Researcher: The target is a polyketide cyclase with this sequence: MSTDSQLEQNKAIVRDFFQKVFVEHEVDAGLLNFRPDYIQHNPMVPTGLEAVRAAFKQGIQNVSTEIKRIIAEGDLVVVHHHFKFDPASLGAAVIDIFRIENGKIAEHWDVMTPVPEKPNNNNSMF

The starting design is a 71-residue minibinder: MKLEVKIQEAFGVPVKEEGDYSYVSFAALPMLGGRMLMELKEVRLKKDDPDFDKKYDEAFEKFLDEVRNLN

Computed backbone of the complex, before any changes:
Amino acid sequence: MSTDSQLEQNKAIVRDFFQKVFVEHEVDAGLLNFRPDYIQHNPMVPTGLEAVRAAFKQGIQNVSTEIKRIIAEGDLVVVHHHFKFDPASLGAAVIDIFRIENGKIAEHWDVMTPVPEKPNNNNSMF
Amino acid sequence: MKLEVKIQEAFGVPVKEEGDYSYVSFAALPMLGGRMLMELKEVRLKKDDPDFDKKYDEAFEKFLDEVRNLN
Repeated sequence: MSTDSQLEQNKAIVRDFFQKVFVEHEVDAGLLNFRPDYIQHNPMVPTGLEAVRAAFKQGIQNVSTEIKRIIAEGDLVVVHHHFKFDPASLGAAVIDIFRIENGKIAEHWDVMTPVPEKPNNNNSMF
Repeated sequence: MKLEVKIQEAFGVPVKEEGDYSYVSFAALPMLGGRMLMELKEVRLKKDDPDFDKKYDEAFEKFLDEVRNLN
């Protein structure tokens, strides 16, 4: 019972981050969901808020994303989404993994695979 | 013929400050022949340079040109 409620709260934290940053373009508001010292595992971005804020502010006006699935287990939230680098791009399939600690994002990993122009099947990556 | 290089995403992020310098990492995601690569380059810029923003932009464009010429 409380575990299910915690999983829903953890998903809501991540959904709020996505909504604020990728839909509303309110980077600073979205990053309130992060611990200032959160740990970053994407090699393009240093750990902590300063670097990720800079990265988001540089590109946010052109990007978009659509969440396809969100799954929570234990203290982890996994998001499968279709990320577009600009309105004309085919984008990429992205899996983000967040570890939640005391109601904040404490750690982040991701993987990304670009959407091909000529796939070998018609089932899409989503 | 050369393969087209299209940069999907690129940005600069602060790394550290030491002495008179700010260190910035430039990152890019170029596509080459259907593969998405990851390119990183660290540069340093003098913190109190009145032309800091101009020099940052020039360094970033130079980085992007280098990425475009990976082919």

Where do they meet?

Modeller: Binder strands and a loop cover target P43 to P46, reaching a target helix at E50 to Q58, plus F85, M112 and P114. All structures and binding effects here are computed, not measured.

Researcher: What does M36W do? This binder loop methionine touches target F85, M112 and P114.

Modeller: Computed binding goes down. The mutant cannot be placed reliably; perhaps a rigid indole fits poorly where flexible methionine lies.

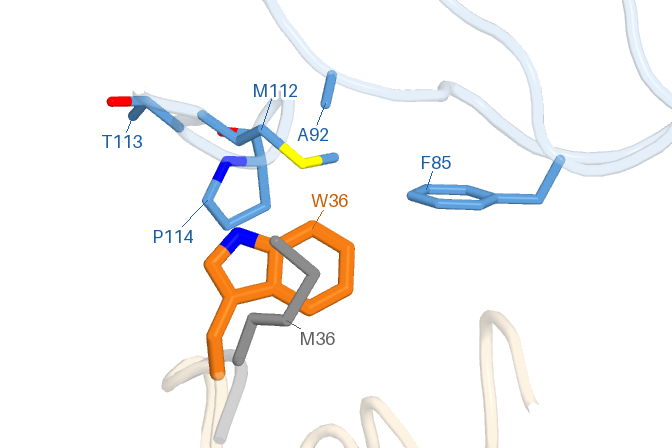
M36W near target F85, M112 and P114, with the old side chain gray, the new one orange and target residues blue. Dashes in these pictures mark polar contacts in a single prediction; the discussion ignores those that don't recur across predictions.

Researcher: And V13A, trimming a valine that rests on target P46, A51 and A55?

Modeller: Predicted binding is essentially unchanged, so the starting design remains our reference, the best so far. Alanine keeps P46 and A51 but loses A55. Binder F11 loses target V45, while binder V15 gains P46, possibly compensating.

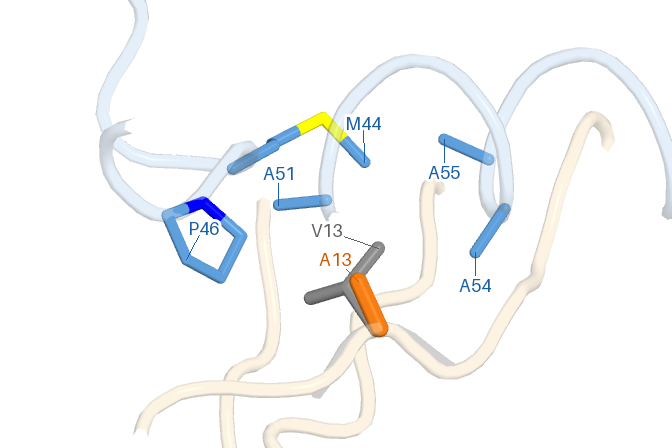
V13A beside target P46, A51 and A55.

Researcher: What about Q8L/V15L in the first strand? Q8 touches target F85; V15 has no steady partner.

Modeller: The mutant ranks higher and becomes the reference. L8 lies against F85 and L15 reaches target P46. Both rings plausibly suit leucine's nonpolar surface, though either substitution could be responsible.

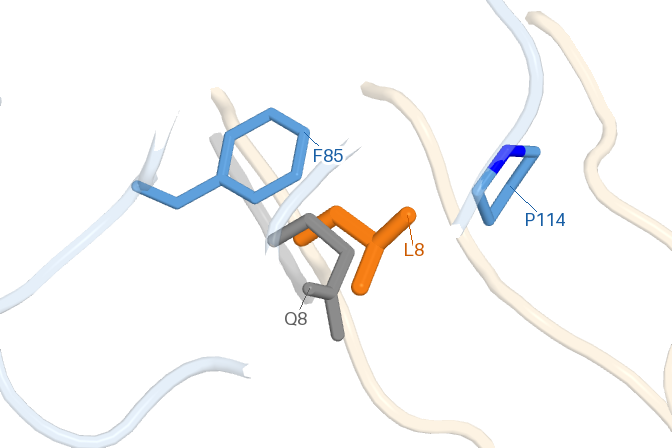
Q8L with target F85 and P114.

Researcher: Binder E9 also starts out against target F85. How does E9I fare?

Modeller: Computed binding goes up, and I9 is carried forward. It only grazes target G59 and F85, while binder Y56 gains a hydrogen bond to target Q58. Removing a charge beside an aromatic ring may matter more than direct packing.

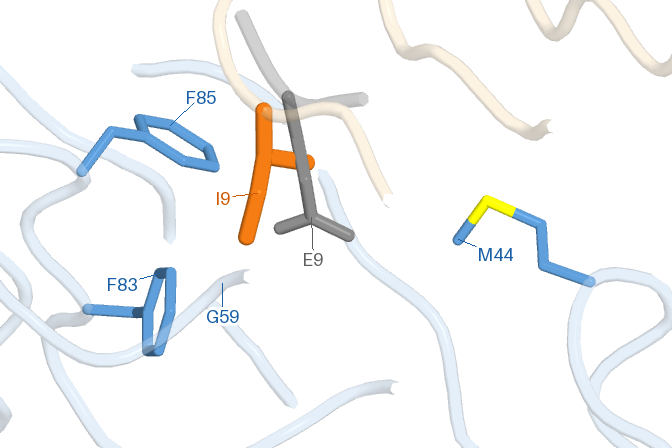
E9I among target G59, F83 and F85.

Researcher: P14I/F60R? Binder P14 sits against target E50 and A51, and F60, in the binder's helix, brushes target Q58.

Modeller: Predicted binding is sharply reduced. No dependable pose emerges, so contacts cannot explain it or separate the substitutions.

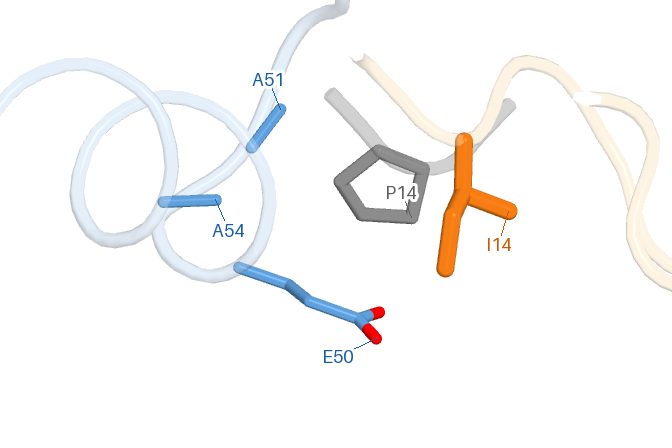
P14I overlaid on the earlier design's pose, near target E50, A51 and A54.

Researcher: What happens with M38R, where the loop methionine covers target P43 and M44?

Modeller: It is predicted to destabilize the complex greatly. Arginine keeps M44 but loses P43, and its charge probably suits this nonpolar patch poorly.

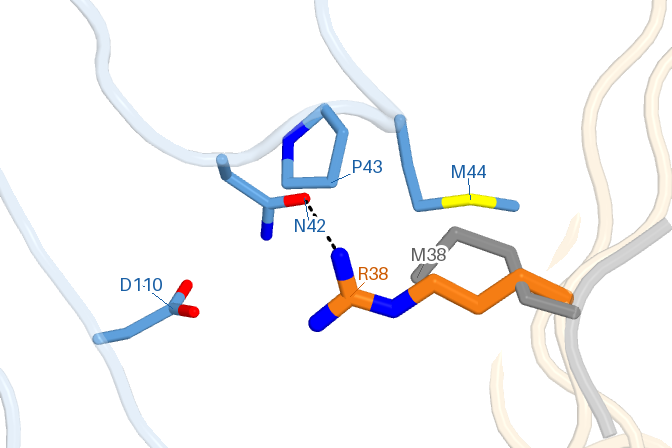
M38R near target N42, P43, M44 and D110.

Researcher: And F60S alone, at that light contact with target Q58?

Modeller: It ranks far lower. Serine makes no steady target contact, although binder L15, whose contact comes and goes, meets target P46. With so little interface lost, I infer that phenylalanine supports the binder's own fold.

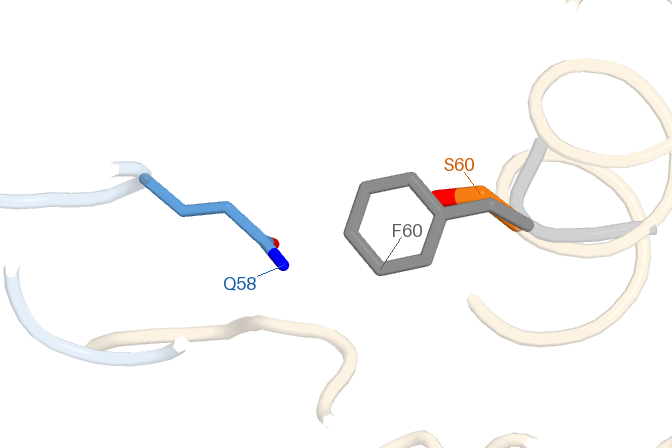
F60S with target Q58.

Researcher: What of L8Q/D48N? L8 touches target F85, while D48 lies in a binder loop without a target partner.

Modeller: The modelled interface deteriorates. Q8 still touches F85, and binder I9 settles against it too. This fits a preference for leucine at position 8, but D48N could contribute.

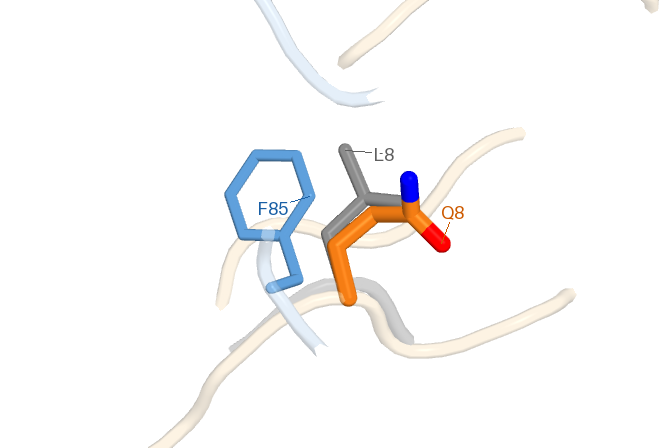
L8Q beside target F85.

Researcher: I9S/P14K changes the isoleucine grazing target G59 and F85, and the proline on target E50 and A51. The result?

Modeller: Predicted binding is reduced. S9 only brushes F85, and K14 only brushes target P46. Binder V13 loses A51 and binder Y56 its hydrogen bond, suggesting a looser fit against the target helix.

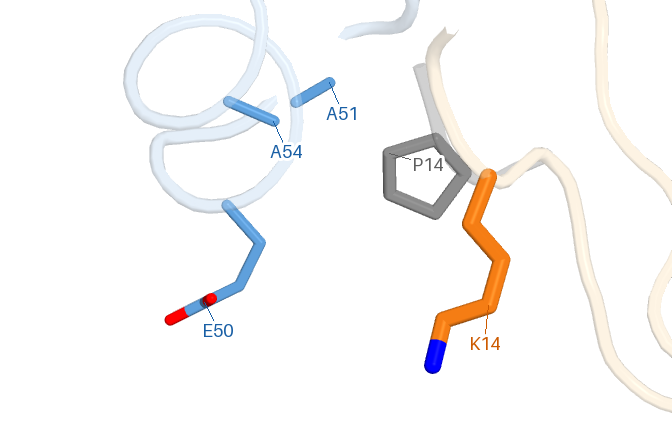
P14K near target E50, A51 and A54.

Researcher: How about V13W/P14H? Together the old residues cover target P46, E50, A51 and A55.

Modeller: Computed binding goes down steeply. W13 touches target M44, V45, P46 and A51, but H14 has no steady partner. Binder F11 loses V45 and binder Y56 its hydrogen bond, despite gains at binder I9 and L15. Tryptophan may crowd F11, though losing proline could also matter.

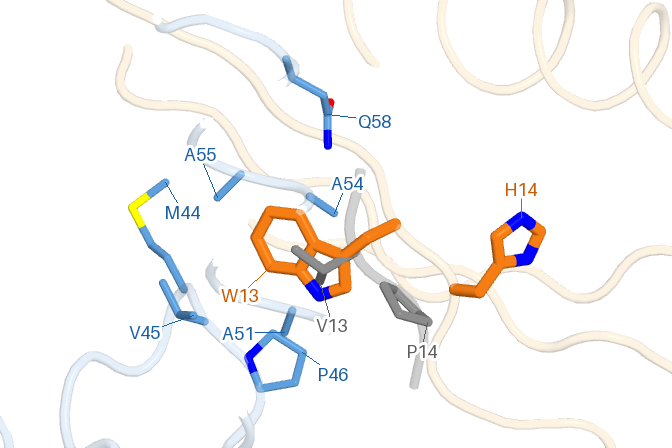
V13W/P14H with target M44, V45, P46, A51 and A55.

Researcher: And F11H/G12V? F11 nestles among target M44, V45, A55 and Q58, and the G12 backbone hydrogen-bonds to Q58.

Modeller: The mutant ranks much lower. Its placement is uncertain. Histidine is more polar than phenylalanine and valine restricts the backbone more than glycine; either might unseat this segment.

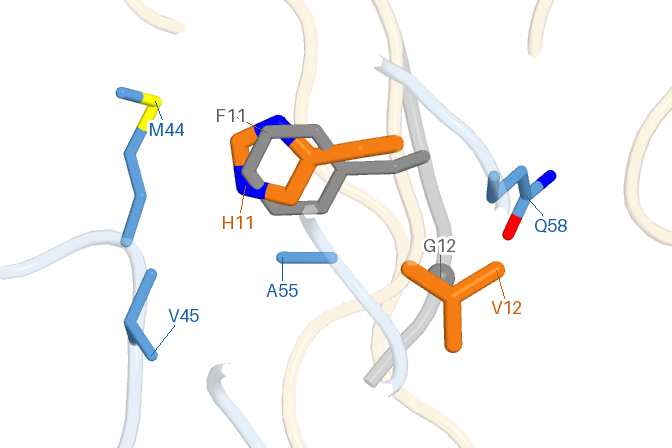
F11H/G12V overlaid on the earlier design's pose, with target M44, V45, A55 and Q58.

Researcher: What does F60L do to the position skimming target Q58?

Modeller: Predicted binding is about unchanged, and the reference keeps F60. Leucine has no steady target contact, and binder Y56 loses its bond to Q58. Since leucine is tolerated and serine is not, hydrophobic bulk within the binder seems to count.

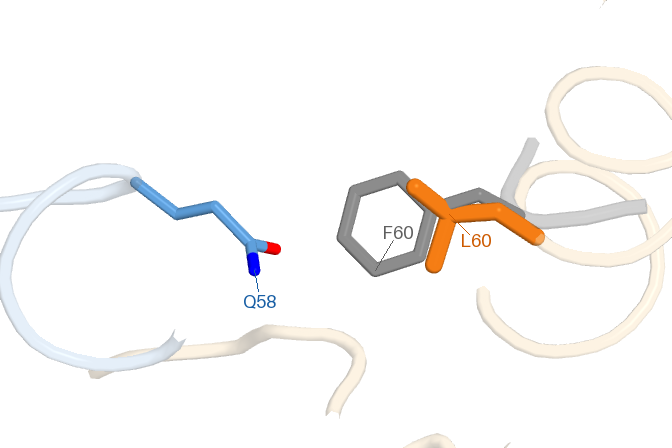
F60L with target Q58.

Researcher: F11T/P14L? That replaces the ring on target M44, V45, A55 and Q58, and the proline on target E50 and A51.

Modeller: Predicted binding is greatly reduced. There is no trustworthy pose to inspect. Threonine probably cannot fill the ring's space, but the proline substitution confounds that reading.

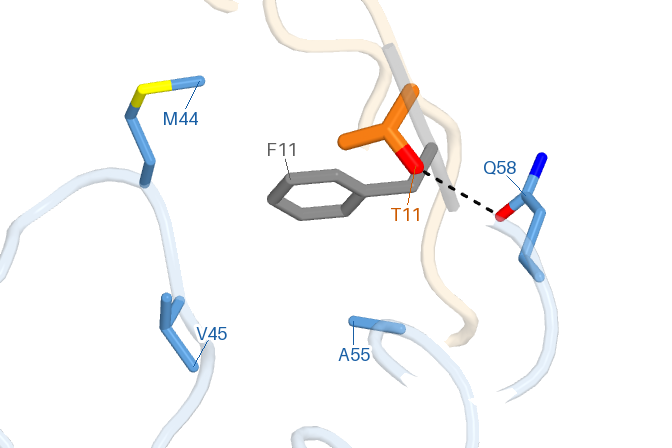
F11T among target M44, V45, A55 and Q58.

Researcher: Consider V13Y/M31I. V13 meets target P46, A51 and A55; M31, on the second strand, meets target P114.

Modeller: The modelled interface deteriorates badly. Both positions keep their partners, Y13 adds target M44 and V45, and binder I9 and L15 gain contacts. Yet binder F11 loses V45 and binder Y56 its hydrogen bond, as in the W13 mutant. Crowding is plausible, though M31I may contribute.

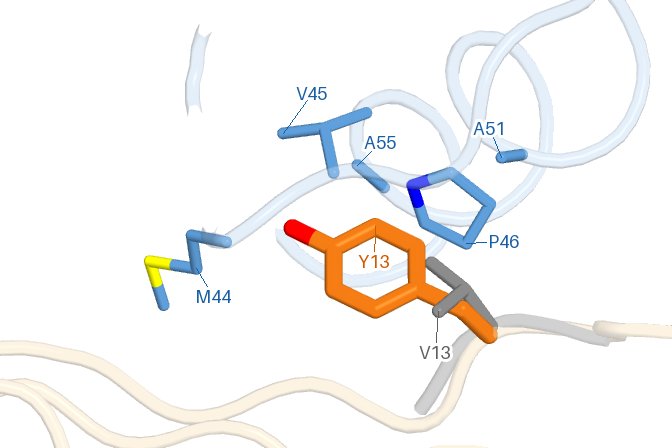
V13Y against target M44, V45, P46, A51 and A55.

Researcher: And L32I, at a loop position with no steady target contact?

Modeller: It ranks about the same and is not kept. Isoleucine finds no partner either, consistent with a mild swap outside the interface.

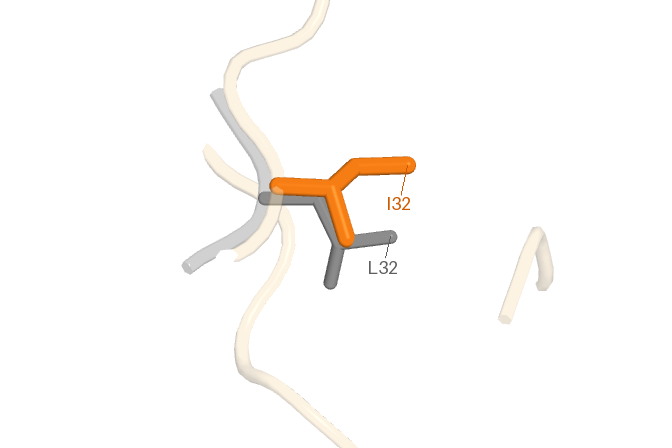
L32I, with no target residue near enough to draw.

Researcher: What about L45F/Y56R? Binder L45, on the third strand, has no target partner; helical Y56 hydrogen-bonds to target Q58.

Modeller: The pair is predicted to stabilize the complex, and both join the reference. Neither new residue steadily touches the target, while binder L15 regains target P46. The contacts offer little explanation, but the Y56 bond appears dispensable.

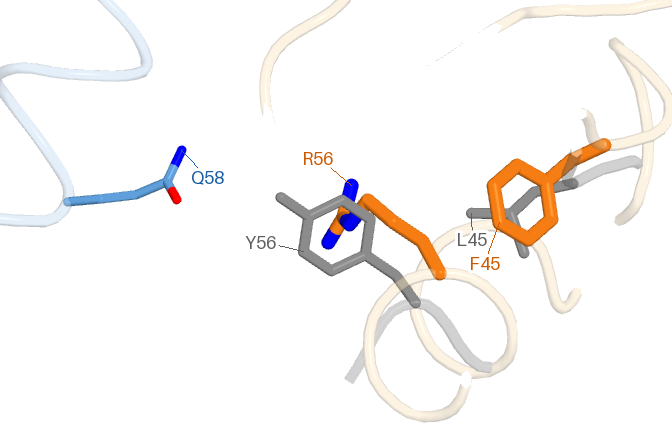
L45F/Y56R with target Q58.

Researcher: How does P14E alone fare, given proline's contacts with target E50 and A51?

Modeller: Computed binding goes down. E14 merely grazes target P46, and binder L15 loses it, although binder K6 gains a salt bridge to target D86. Lysine and histidine also give up the helix contacts, so losing proline's shape seems a likelier cause than repulsion from E50 alone.

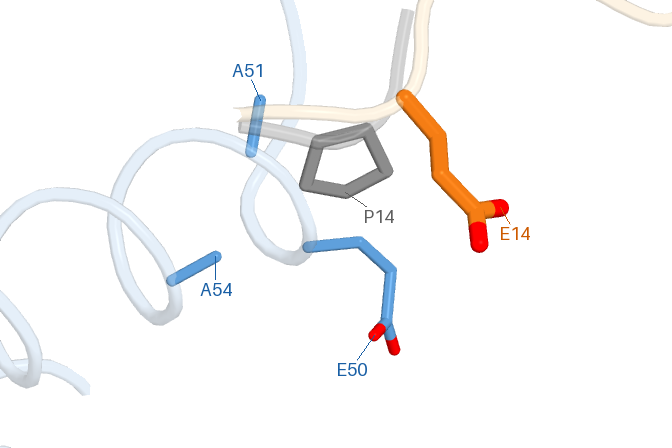
P14E near target E50, A51 and A54.

Researcher: And L8V/A28G? L8 rests on target F85, and A28, on the second strand, brushes target M44.

Modeller: This mutant ranks far lower. V8 still touches F85, while G28 has no steady contact. Glycine may loosen the strand, or valine may cover F85 less well; the effects are not separated.

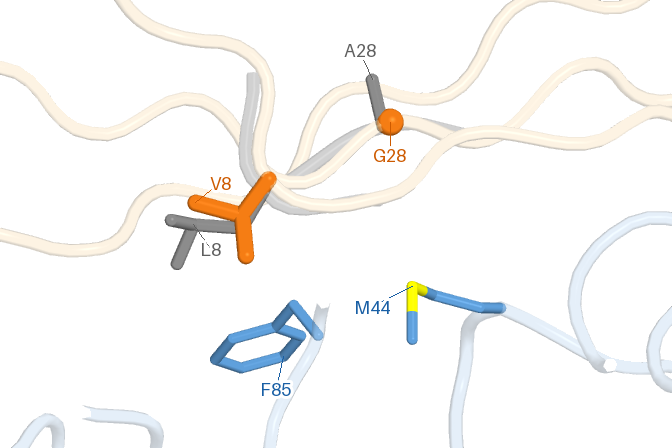
L8V/A28G with target M44 and F85.

Researcher: Which design is best overall?

Modeller: Q8L/E9I/V15L/L45F/Y56R ranks far higher than the start, with a confidently predicted interface. Its sequence is: MKLEVKILIAFGVPLKEEGDYSYVSFAALPMLGGRMLMELKEVRFKKDDPDFDKKRDEAFEKFLDEVRNLN

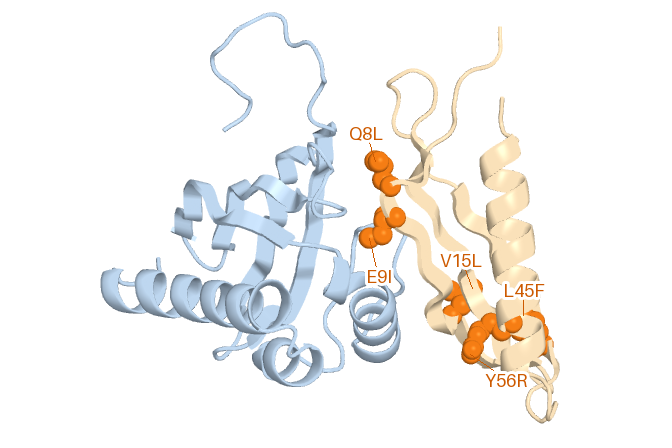
The final complex, with the target pale blue, the binder pale orange and side chains differing from the start as orange spheres.

Researcher: What does this target want from a binder?

Modeller: The predictions favor a mostly nonpolar face. Binder F11, A27, L29, M38 and L40 surround target M44. Along the first strand, they favor leucine at 8 against target F85, phenylalanine at 11, glycine at 12 bonding through its backbone to target Q58, a small side chain at 13, proline at 14 against the target helix, and leucine at 15 on target P46. Flexible binder methionines 31 and 36 cover target P114, with M36 also reaching target M112.

Beyond those contacts, the predictions favor isoleucine over glutamate at binder position 9, hydrophobic bulk at 60, and F45 with R56 as a pair. They disfavor arginine at 38, tryptophan at 36 and replacing P14. Judging only from paired substitutions, they also argue against large aromatics at 13, polar replacements for F11, and shortening L8 and A28 together.